The nanobody covered a patch of a bacterial Dabb family protein made up of one face of a helix, the short loop after it and the adjoining strand. All structures and binding outcomes described here were computed, and none was checked by experiment.

Target sequence: MIQHIVLFRVKDGTPRELQQKACDRLEGLAGKIPGVRSLKAGLDIGVSGNFDFGLVAELDDQAALDRFSTDAGHLDVAYWILEFREEIAILDIAR

Starting nanobody (VHH) sequence: DVQLQASGGGSVQAGGSLRLSCVASQNISDNWVLGWYRQVPGSQRERVALIHKGEIRYAGSVEGRFTISRDNAKNSIYLQMNNLKPEDSAVYYCRAEHNKSYWGQGTQVTVSS

The two are predicted to dock like this:
Amino acid sequence: MIQHIVLFRVKDGTPRELQQKACDRLEGLAGKIPGVRSLKAGLDIGVSGNFDFGLVAELDDQAALDRFSTDAGHLDVAYWILEFREEIAILDIAR
Amino acid sequence: DVQLQASGGGSVQAGGSLRLSCVASQNISDNWVLGWYRQVPGSQRERVALIHKGEIRYAGSVEGRFTISRDNAKNSIYLQMNNLKPEDSAVYYCRAEHNKSYWGQGTQVTVSS
Repeated sequence: MIQHIVLFRVKDGTPRELQQKACDRLEGLAGKIPGVRSLKAGLDIGVSGNFDFGLVAELDDQAALDRFSTDAGHLDVAYWILEFREEIAILDIAR
Repeated sequence: DVQLQASGGGSVQAGGSLRLSCVASQNISDNWVLGWYRQVPGSQRERVALIHKGEIRYAGSVEGRFTISRDNAKNSIYLQMNNLKPEDSAVYYCRAEHNKSYWGQGTQVTVSS
């Protein structure tokens, strides 16, 4: 199993409702991509210096990560987030 | 930090062509998300083209007329713009993203009727 962790920092002035919409769209991918066991996303509690929102996904294996990474629906969301994100950090943990 | 230098803008008549170039100050690889954006004064900056690994995406208004490409050996991103229309007039910006976004300074494109 792979735990996929992604953190996003957004441009100054990005509305919180847009960030929440990003979280909702990311969570909507879980049931649509084989091998994605769960995907949870949420806003930071507002600690200065933290990233602004992020996700944790539980993936079956490397093949599931590859399907997720190339899925058209996921890429549509990812490229849409690109329009207001300023920084991204990714960590993939083997479990 | 990555510096991006955009060039190739200018004035053309409708139906004409321009080729925009953007040179990065360090190596860029296929893992980078590369794009061209444009902005008309008073409007939000909009993405017109994106290239990332095997993915290429265009805004509907430019599909079939614009072609994004990259030359990793020259650390360069290109936008070939054909059959230009007055509504394509804007400042064009290149963008490169790996962990952070880097932007070029912009190059003006003006298309006259």

Residues were numbered sequentially along each chain, not by an antibody scheme. At the outset, binder residues L50, H52, E55 and R57 of CDR2 surrounded Y79 of the target helix. Farther along that helix, target L82 lay against binder V33, R95 and E97, while target E83 was held by Y37 and R47 of the binder framework. CDR3 residues N99 to S101 ran beside the target strand, E86 to I88. Each variant was made by swapping binder residues in the current lead, the best design up to that point, and was compared with it.

The first variant, L50Y/E55L/R57E/N99H, had far weaker predicted binding than the starting design. The three CDR2 residues had all touched target Y79, R57 had also formed a salt bridge with target D76, and N99 had shared a backbone hydrogen bond with target I88. The variant could not be placed reliably on the target. A glutamate facing D76 might have been repelled, but the four swaps could not be judged separately.

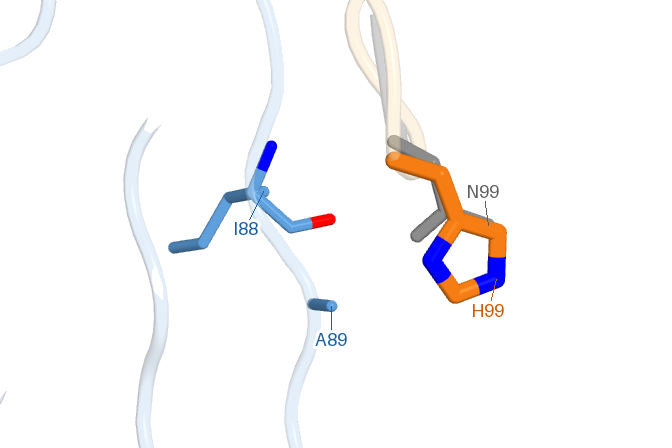
N99H beside target I88 and A89, with the old side chain in gray, the new one in orange and target residues in blue. Only one of the repeated predictions is pictured each time, with dashes for its possible hydrogen bonds; some don't hold up in repeat predictions, and the text doesn't count them.

With S101K, computed binding went down. The CDR3 serine had made a main-chain hydrogen bond with target E86. Lysine formed a salt bridge with that glutamate instead, but also brought its positive charge close to target K11. Repulsion and the missing backbone bond probably outweighed the new ion pair.

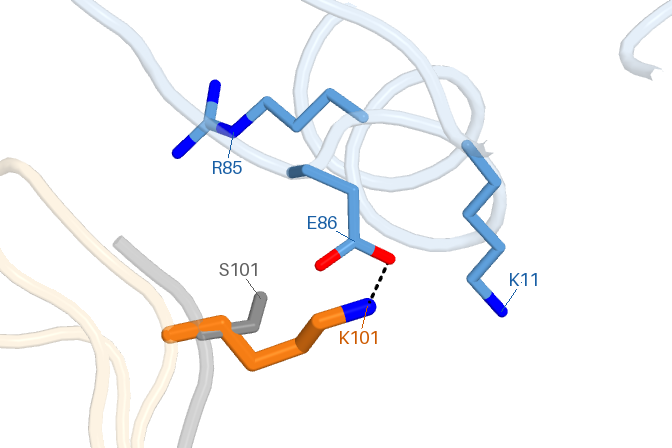
S101K with target K11, R85 and E86.

N99E weakened predicted binding. Glutamate kept the backbone hydrogen bond that asparagine had made with target I88, so the contacts did not explain the decline. An added negative charge may have been unwelcome beside a target strand already carrying E86 and E87.

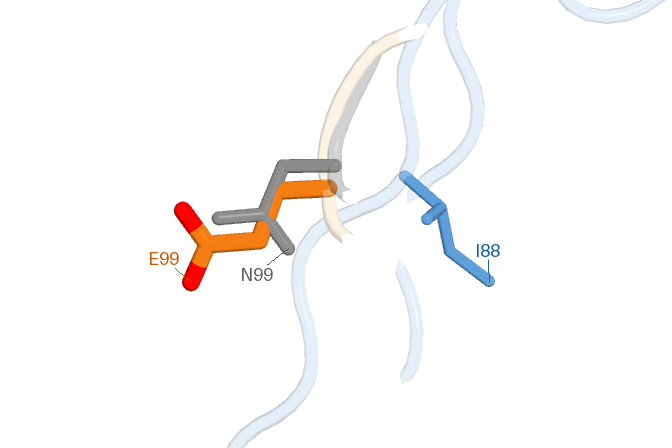
N99E next to target I88.

The CDR1 swap V33N sent computed binding sharply down. Valine had rested against target L82, whereas the asparagine variant gave no dependable model of the complex. Asparagine is close to valine in size, so the likely problem was a polar amide facing a leucine side chain that offered it no hydrogen bonds.

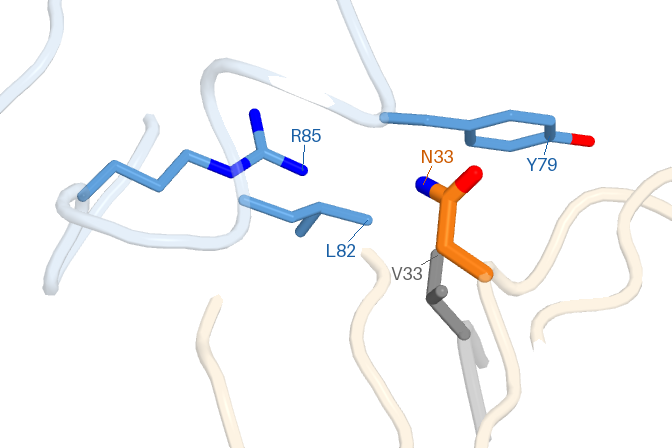
V33N with target Y79, L82 and R85.

Predicted binding was much weaker after R57L. Arginine had paired with target D76 while lying against target Y79, and with leucine the binder's position became uncertain. Leucine is shorter and uncharged, and presumably suited a site next to an exposed aspartate poorly.

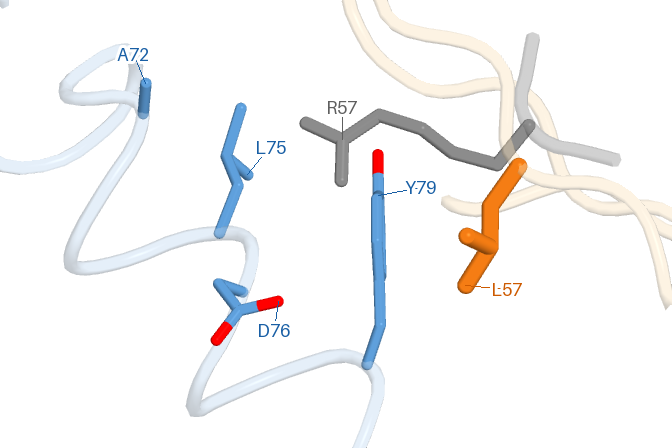
R57L with target A72, L75, D76 and Y79.

V33I raised computed binding, and this variant replaced the starting design as the current lead. Isoleucine contacted target L82 just as valine had. It retains valine's branched, nonpolar shape and adds one carbon, which may have filled the space beside the leucine more completely.

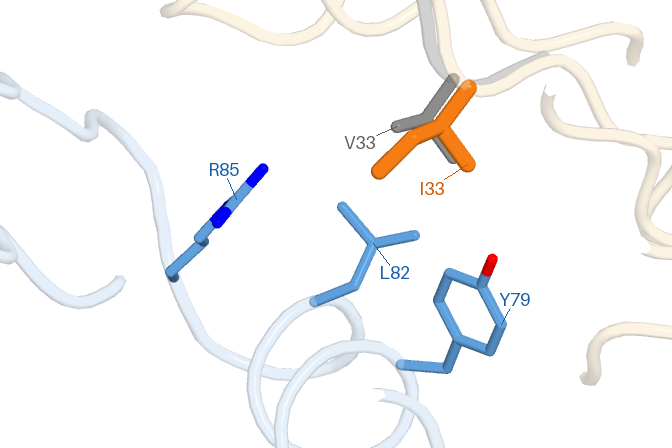
V33I with target Y79, L82 and R85.

The combination L34V/H52N/E55D/N99S strengthened predicted binding, and all four swaps were carried forward. N52 preserved the histidine's hydrogen bond and packing with target Y79. E55 had leaned on target L75 and Y79, while the shorter D55 left L75, stayed against Y79 and gained a hydrogen bond to it. S99 retained the backbone bond to target I88, and position 34 had no consistent target contact before or after. Meanwhile, binder I33 lost most of its contact with target L82. The added hydrogen bond to the tyrosine was a plausible source of the gain, although none of these swaps was tested alone.

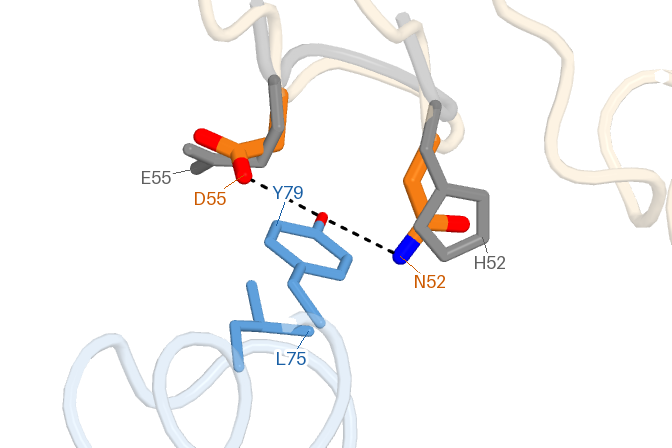
E55D and H52N beside target L75 and Y79.

With E97V, computed binding went up, and the swap joined the current lead. The CDR3 glutamate had touched target L82 and formed a salt bridge with target R85. Valine gave up the ion pair but remained against L82, and the backbone of neighboring binder H98 gained a hydrogen bond to R85. A nonpolar partner for the leucine, together with that bond, was apparently worth more than the salt bridge.

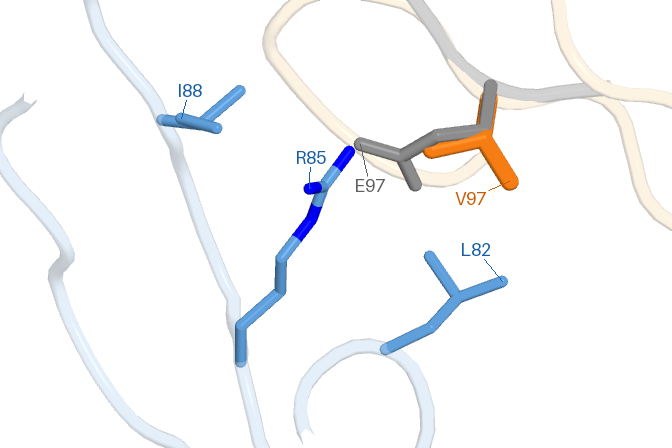
E97V with target L82, R85 and I88.

S29N/I33V/N52Q/S99R lowered computed binding. Position 29 had no lasting contact with the target in either form. V33 met target Y79 and L82, where I33 had only grazed L82, and R99 reached target I90 while keeping the backbone bond to I88. Q52 still hydrogen-bonded to target Y79 but no longer packed against it. That loss, or the reversal of V33I, may have contributed, but the added contacts did not in any case yield a better design.

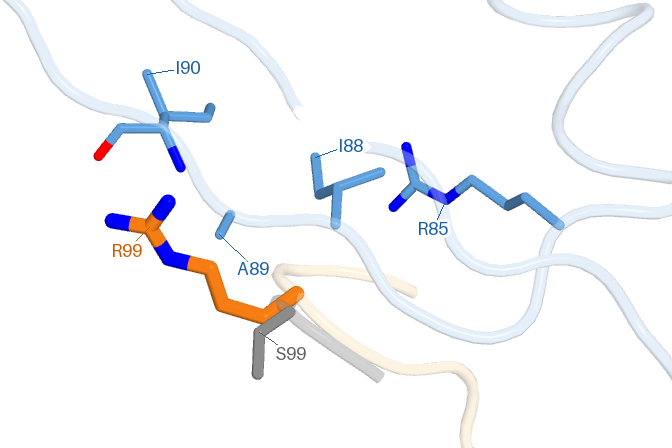
S99R with target R85, I88, A89 and I90.

S101R made predicted binding far weaker. In the current lead, the serine only brushed target E86. Arginine formed a salt bridge with E86 and hydrogen bonds to the target backbone at L82, E83 and R85, yet it also approached target K11, as lysine had. The shared result suggested that a long, positive side chain so near K11 cost more than its new bonds returned.

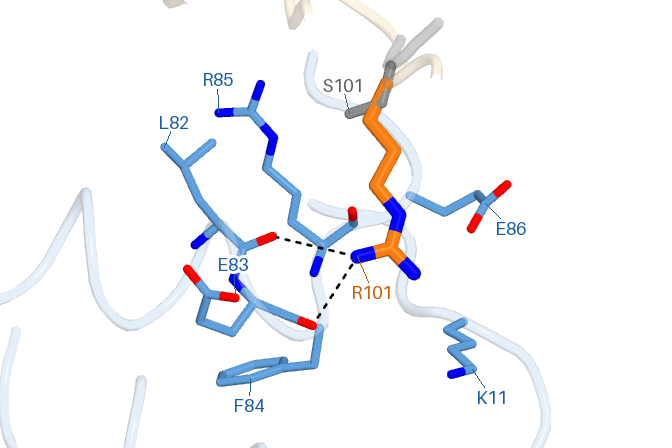
S101R with target K11 and the stretch from L82 to E86.

R57K left computed binding essentially unchanged, and the current lead kept its arginine. Lysine still lay against target Y79 but lacked the salt bridge to target D76, so that particular ion pair seemed dispensable. Set beside R57L, the result pointed to a long, positively charged side chain as the useful feature.

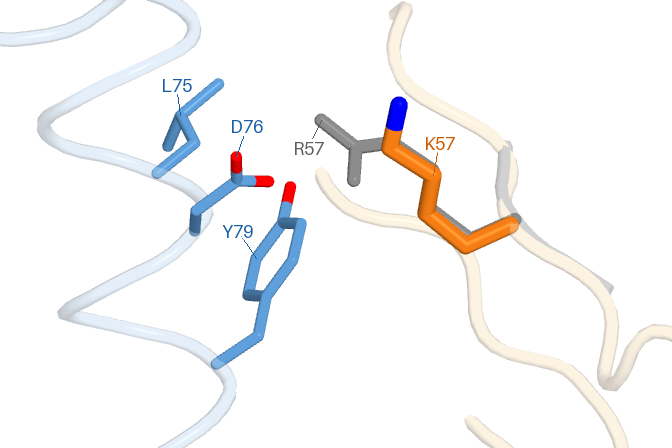
R57K with target L75, D76 and Y79.

Computed binding fell with S99W. Tryptophan maintained the serine's backbone bond to target I88 and settled against target E87, while binder K100 lost its own contact with E87. The bulky ring appeared to displace a lysine better suited to that acidic residue.

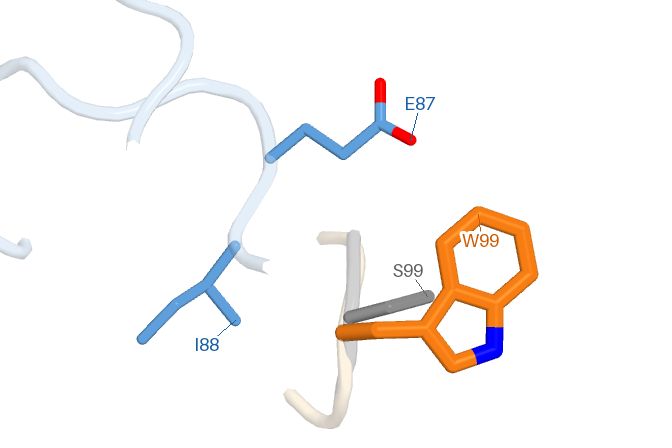
S99W beside target E87 and I88.

L50Y, this time alone, gave much weaker predicted binding. Both leucine and tyrosine packed against target Y79, so the contacts offered no clear cause. The larger, more rigid ring may have fitted poorly among the other binder residues gathered around Y79.

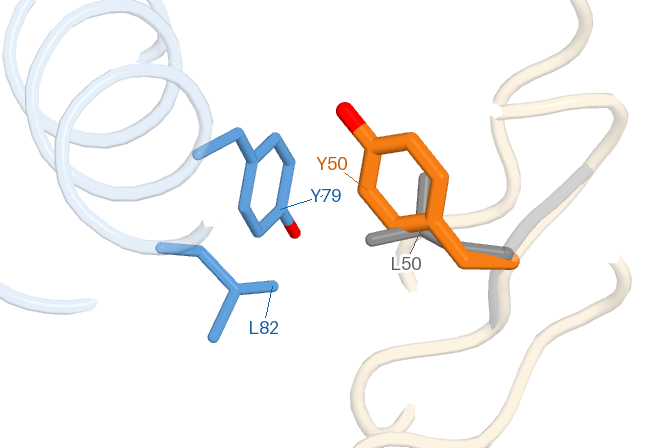
L50Y with target Y79 and L82.

After L50V, computed binding dropped steeply. Valine still touched target Y79, but target E83 lost its hydrogen bond and packing with binder Y37, as well as the salt bridge it made with binder R95 in the current lead. The shorter side chain may have changed how the binder sat on the helix, disturbing contacts a turn away.

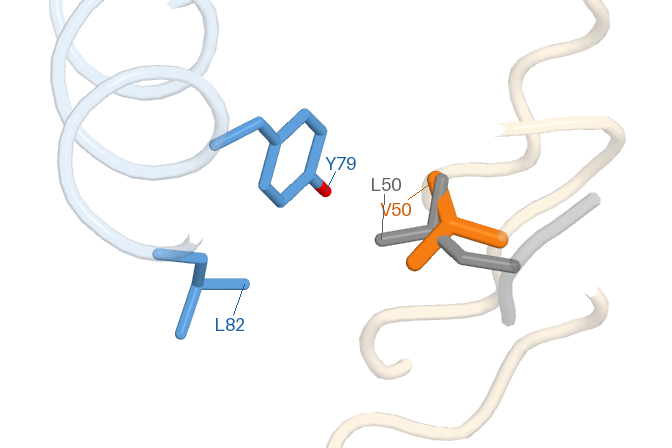
L50V with target Y79 and L82.

For I33L/L50V/N52Q/V97I, predicted binding was far weaker. In the current lead, L50 and N52 engaged target Y79, while V97 and, marginally, I33 touched target L82. No trustworthy arrangement emerged for the variant, although every swap was chemically conservative. L50V had been damaging alone and could have accounted for much of the decline.

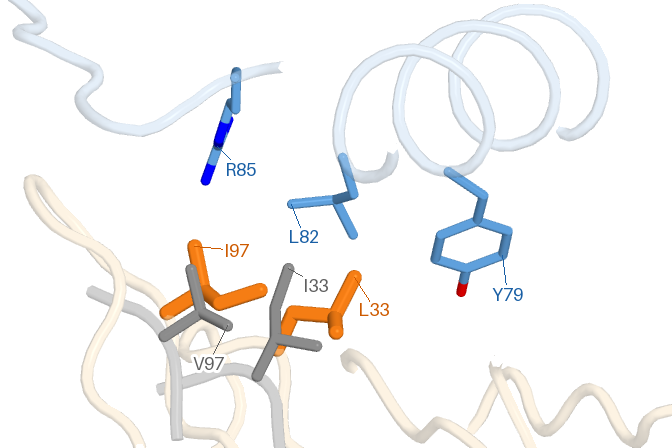
V97I and I33L with target Y79, L82 and R85.

L50R greatly reduced computed binding. Leucine's nonpolar contact with target Y79 had no identifiable replacement, because the complex could not be modelled with confidence. Arginine would have put another positive charge near binder R47 and R57. Together with the tyrosine and valine results, this implied that the site favored both the size and the hydrophobicity of leucine.

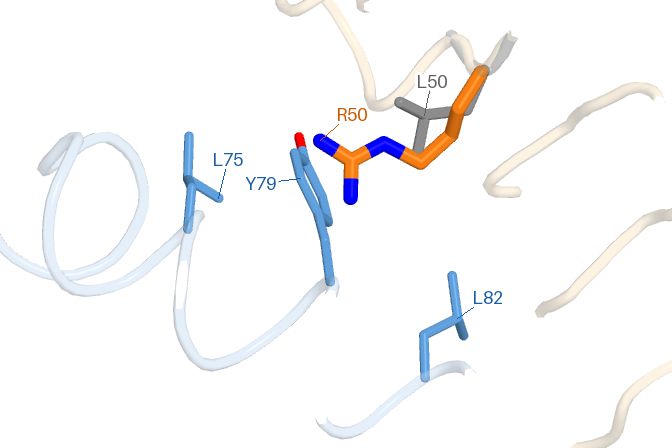
L50R, superimposed on the earlier design's pose, with target L75, Y79 and L82.

Predicted binding weakened with I28L/N52H/G54T/H98T. Positions 28 and 54 made no persistent target contact before or after. H52 reproduced the asparagine's hydrogen bond and packing with target Y79, and T98 kept the bond from its backbone to target R85. The contacts therefore left the decline unexplained.

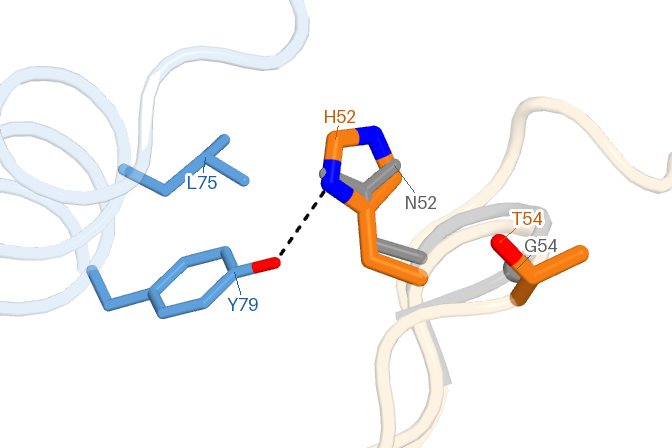
N52H and G54T with target L75 and Y79.

I33T/L50V/R57Y/R95M brought a large fall in computed binding. R95 had lain against target L82, hydrogen-bonded to its backbone and paired with target E83, and methionine could supply neither polar interaction. The variant also removed the positive charge facing target D76, made position 33 more polar and included the unfavorable L50V. Its placement on the target was unresolved, as was each swap's share of the loss.

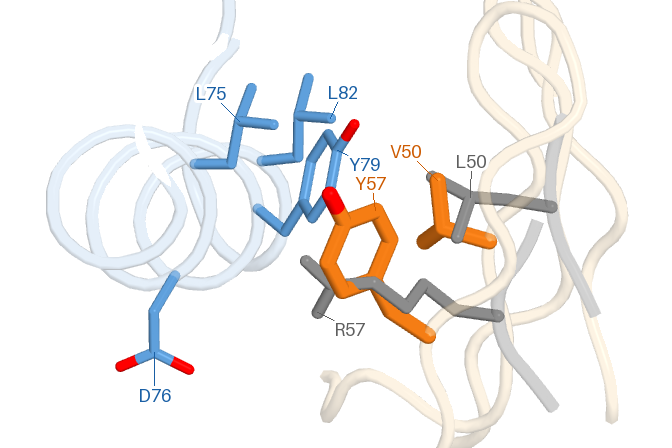
R57Y and L50V with target L75, D76, Y79 and L82.

With N52E, predicted binding became much weaker. Asparagine had both touched and hydrogen-bonded to target Y79, whereas the glutamate variant had no well-defined bound position. Since histidine and asparagine had each been accommodated here, a negative charge close to binder D55 and an acidic target helix was a possible cause.

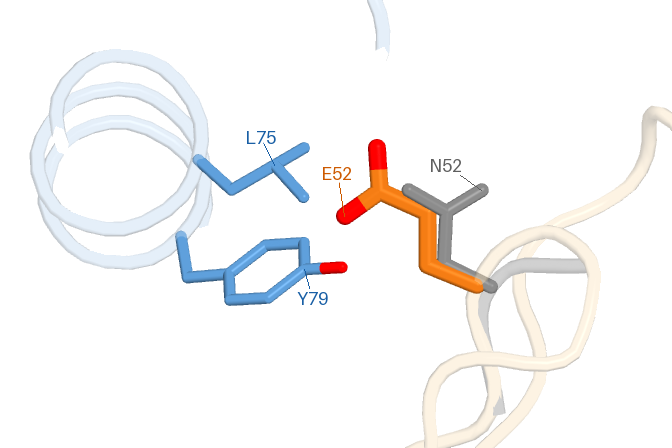
N52E, superimposed on the earlier design's pose, with target L75 and Y79.

The best design overall was the one obtained when E97V was added, and it carried V33I/L34V/H52N/E55D/E97V/N99S relative to the start. Its predicted binding was far stronger than that of the starting nanobody, and its interface was modelled with confidence.

Final sequence: DVQLQASGGGSVQAGGSLRLSCVASQNISDNWIVGWYRQVPGSQRERVALINKGDIRYAGSVEGRFTISRDNAKNSIYLQMNNLKPEDSAVYYCRAVHSKSYWGQGTQVTVSS

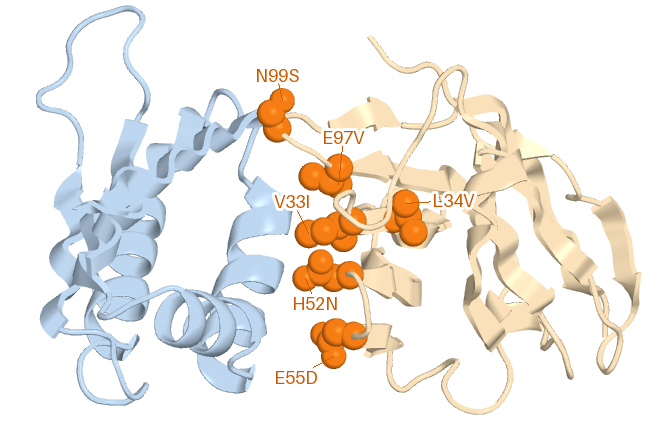
The whole final complex, with the target in pale blue, the binder in pale orange and side chains that differ from the start as orange spheres.

Taken together, the predictions favored a binder that enclosed target Y79 with leucine at position 50, compact hydrogen-bonding residues at 52 and 55 (asparagine and aspartate, introduced together), and arginine or lysine at 57 near target D76. Around target L82 they favored branched nonpolar side chains, valine at 97 and isoleucine at 33, although the latter ended with little direct contact. Binder Y37, R47 and R95 supplied a hydrogen bond and positive charges to target E83, but none was varied alone. Along the target loop and strand, binder positions 98 and 99 bonded to R85 and I88 through their backbones, and a small serine at 99 left binder K100 room to meet target E87. The predictions disfavored every tested replacement of L50, asparagine at 33, leucine at 57, glutamate at 52 or 99, tryptophan at 99, and a long positive side chain at 101 beside target K11, even where such swaps added contacts.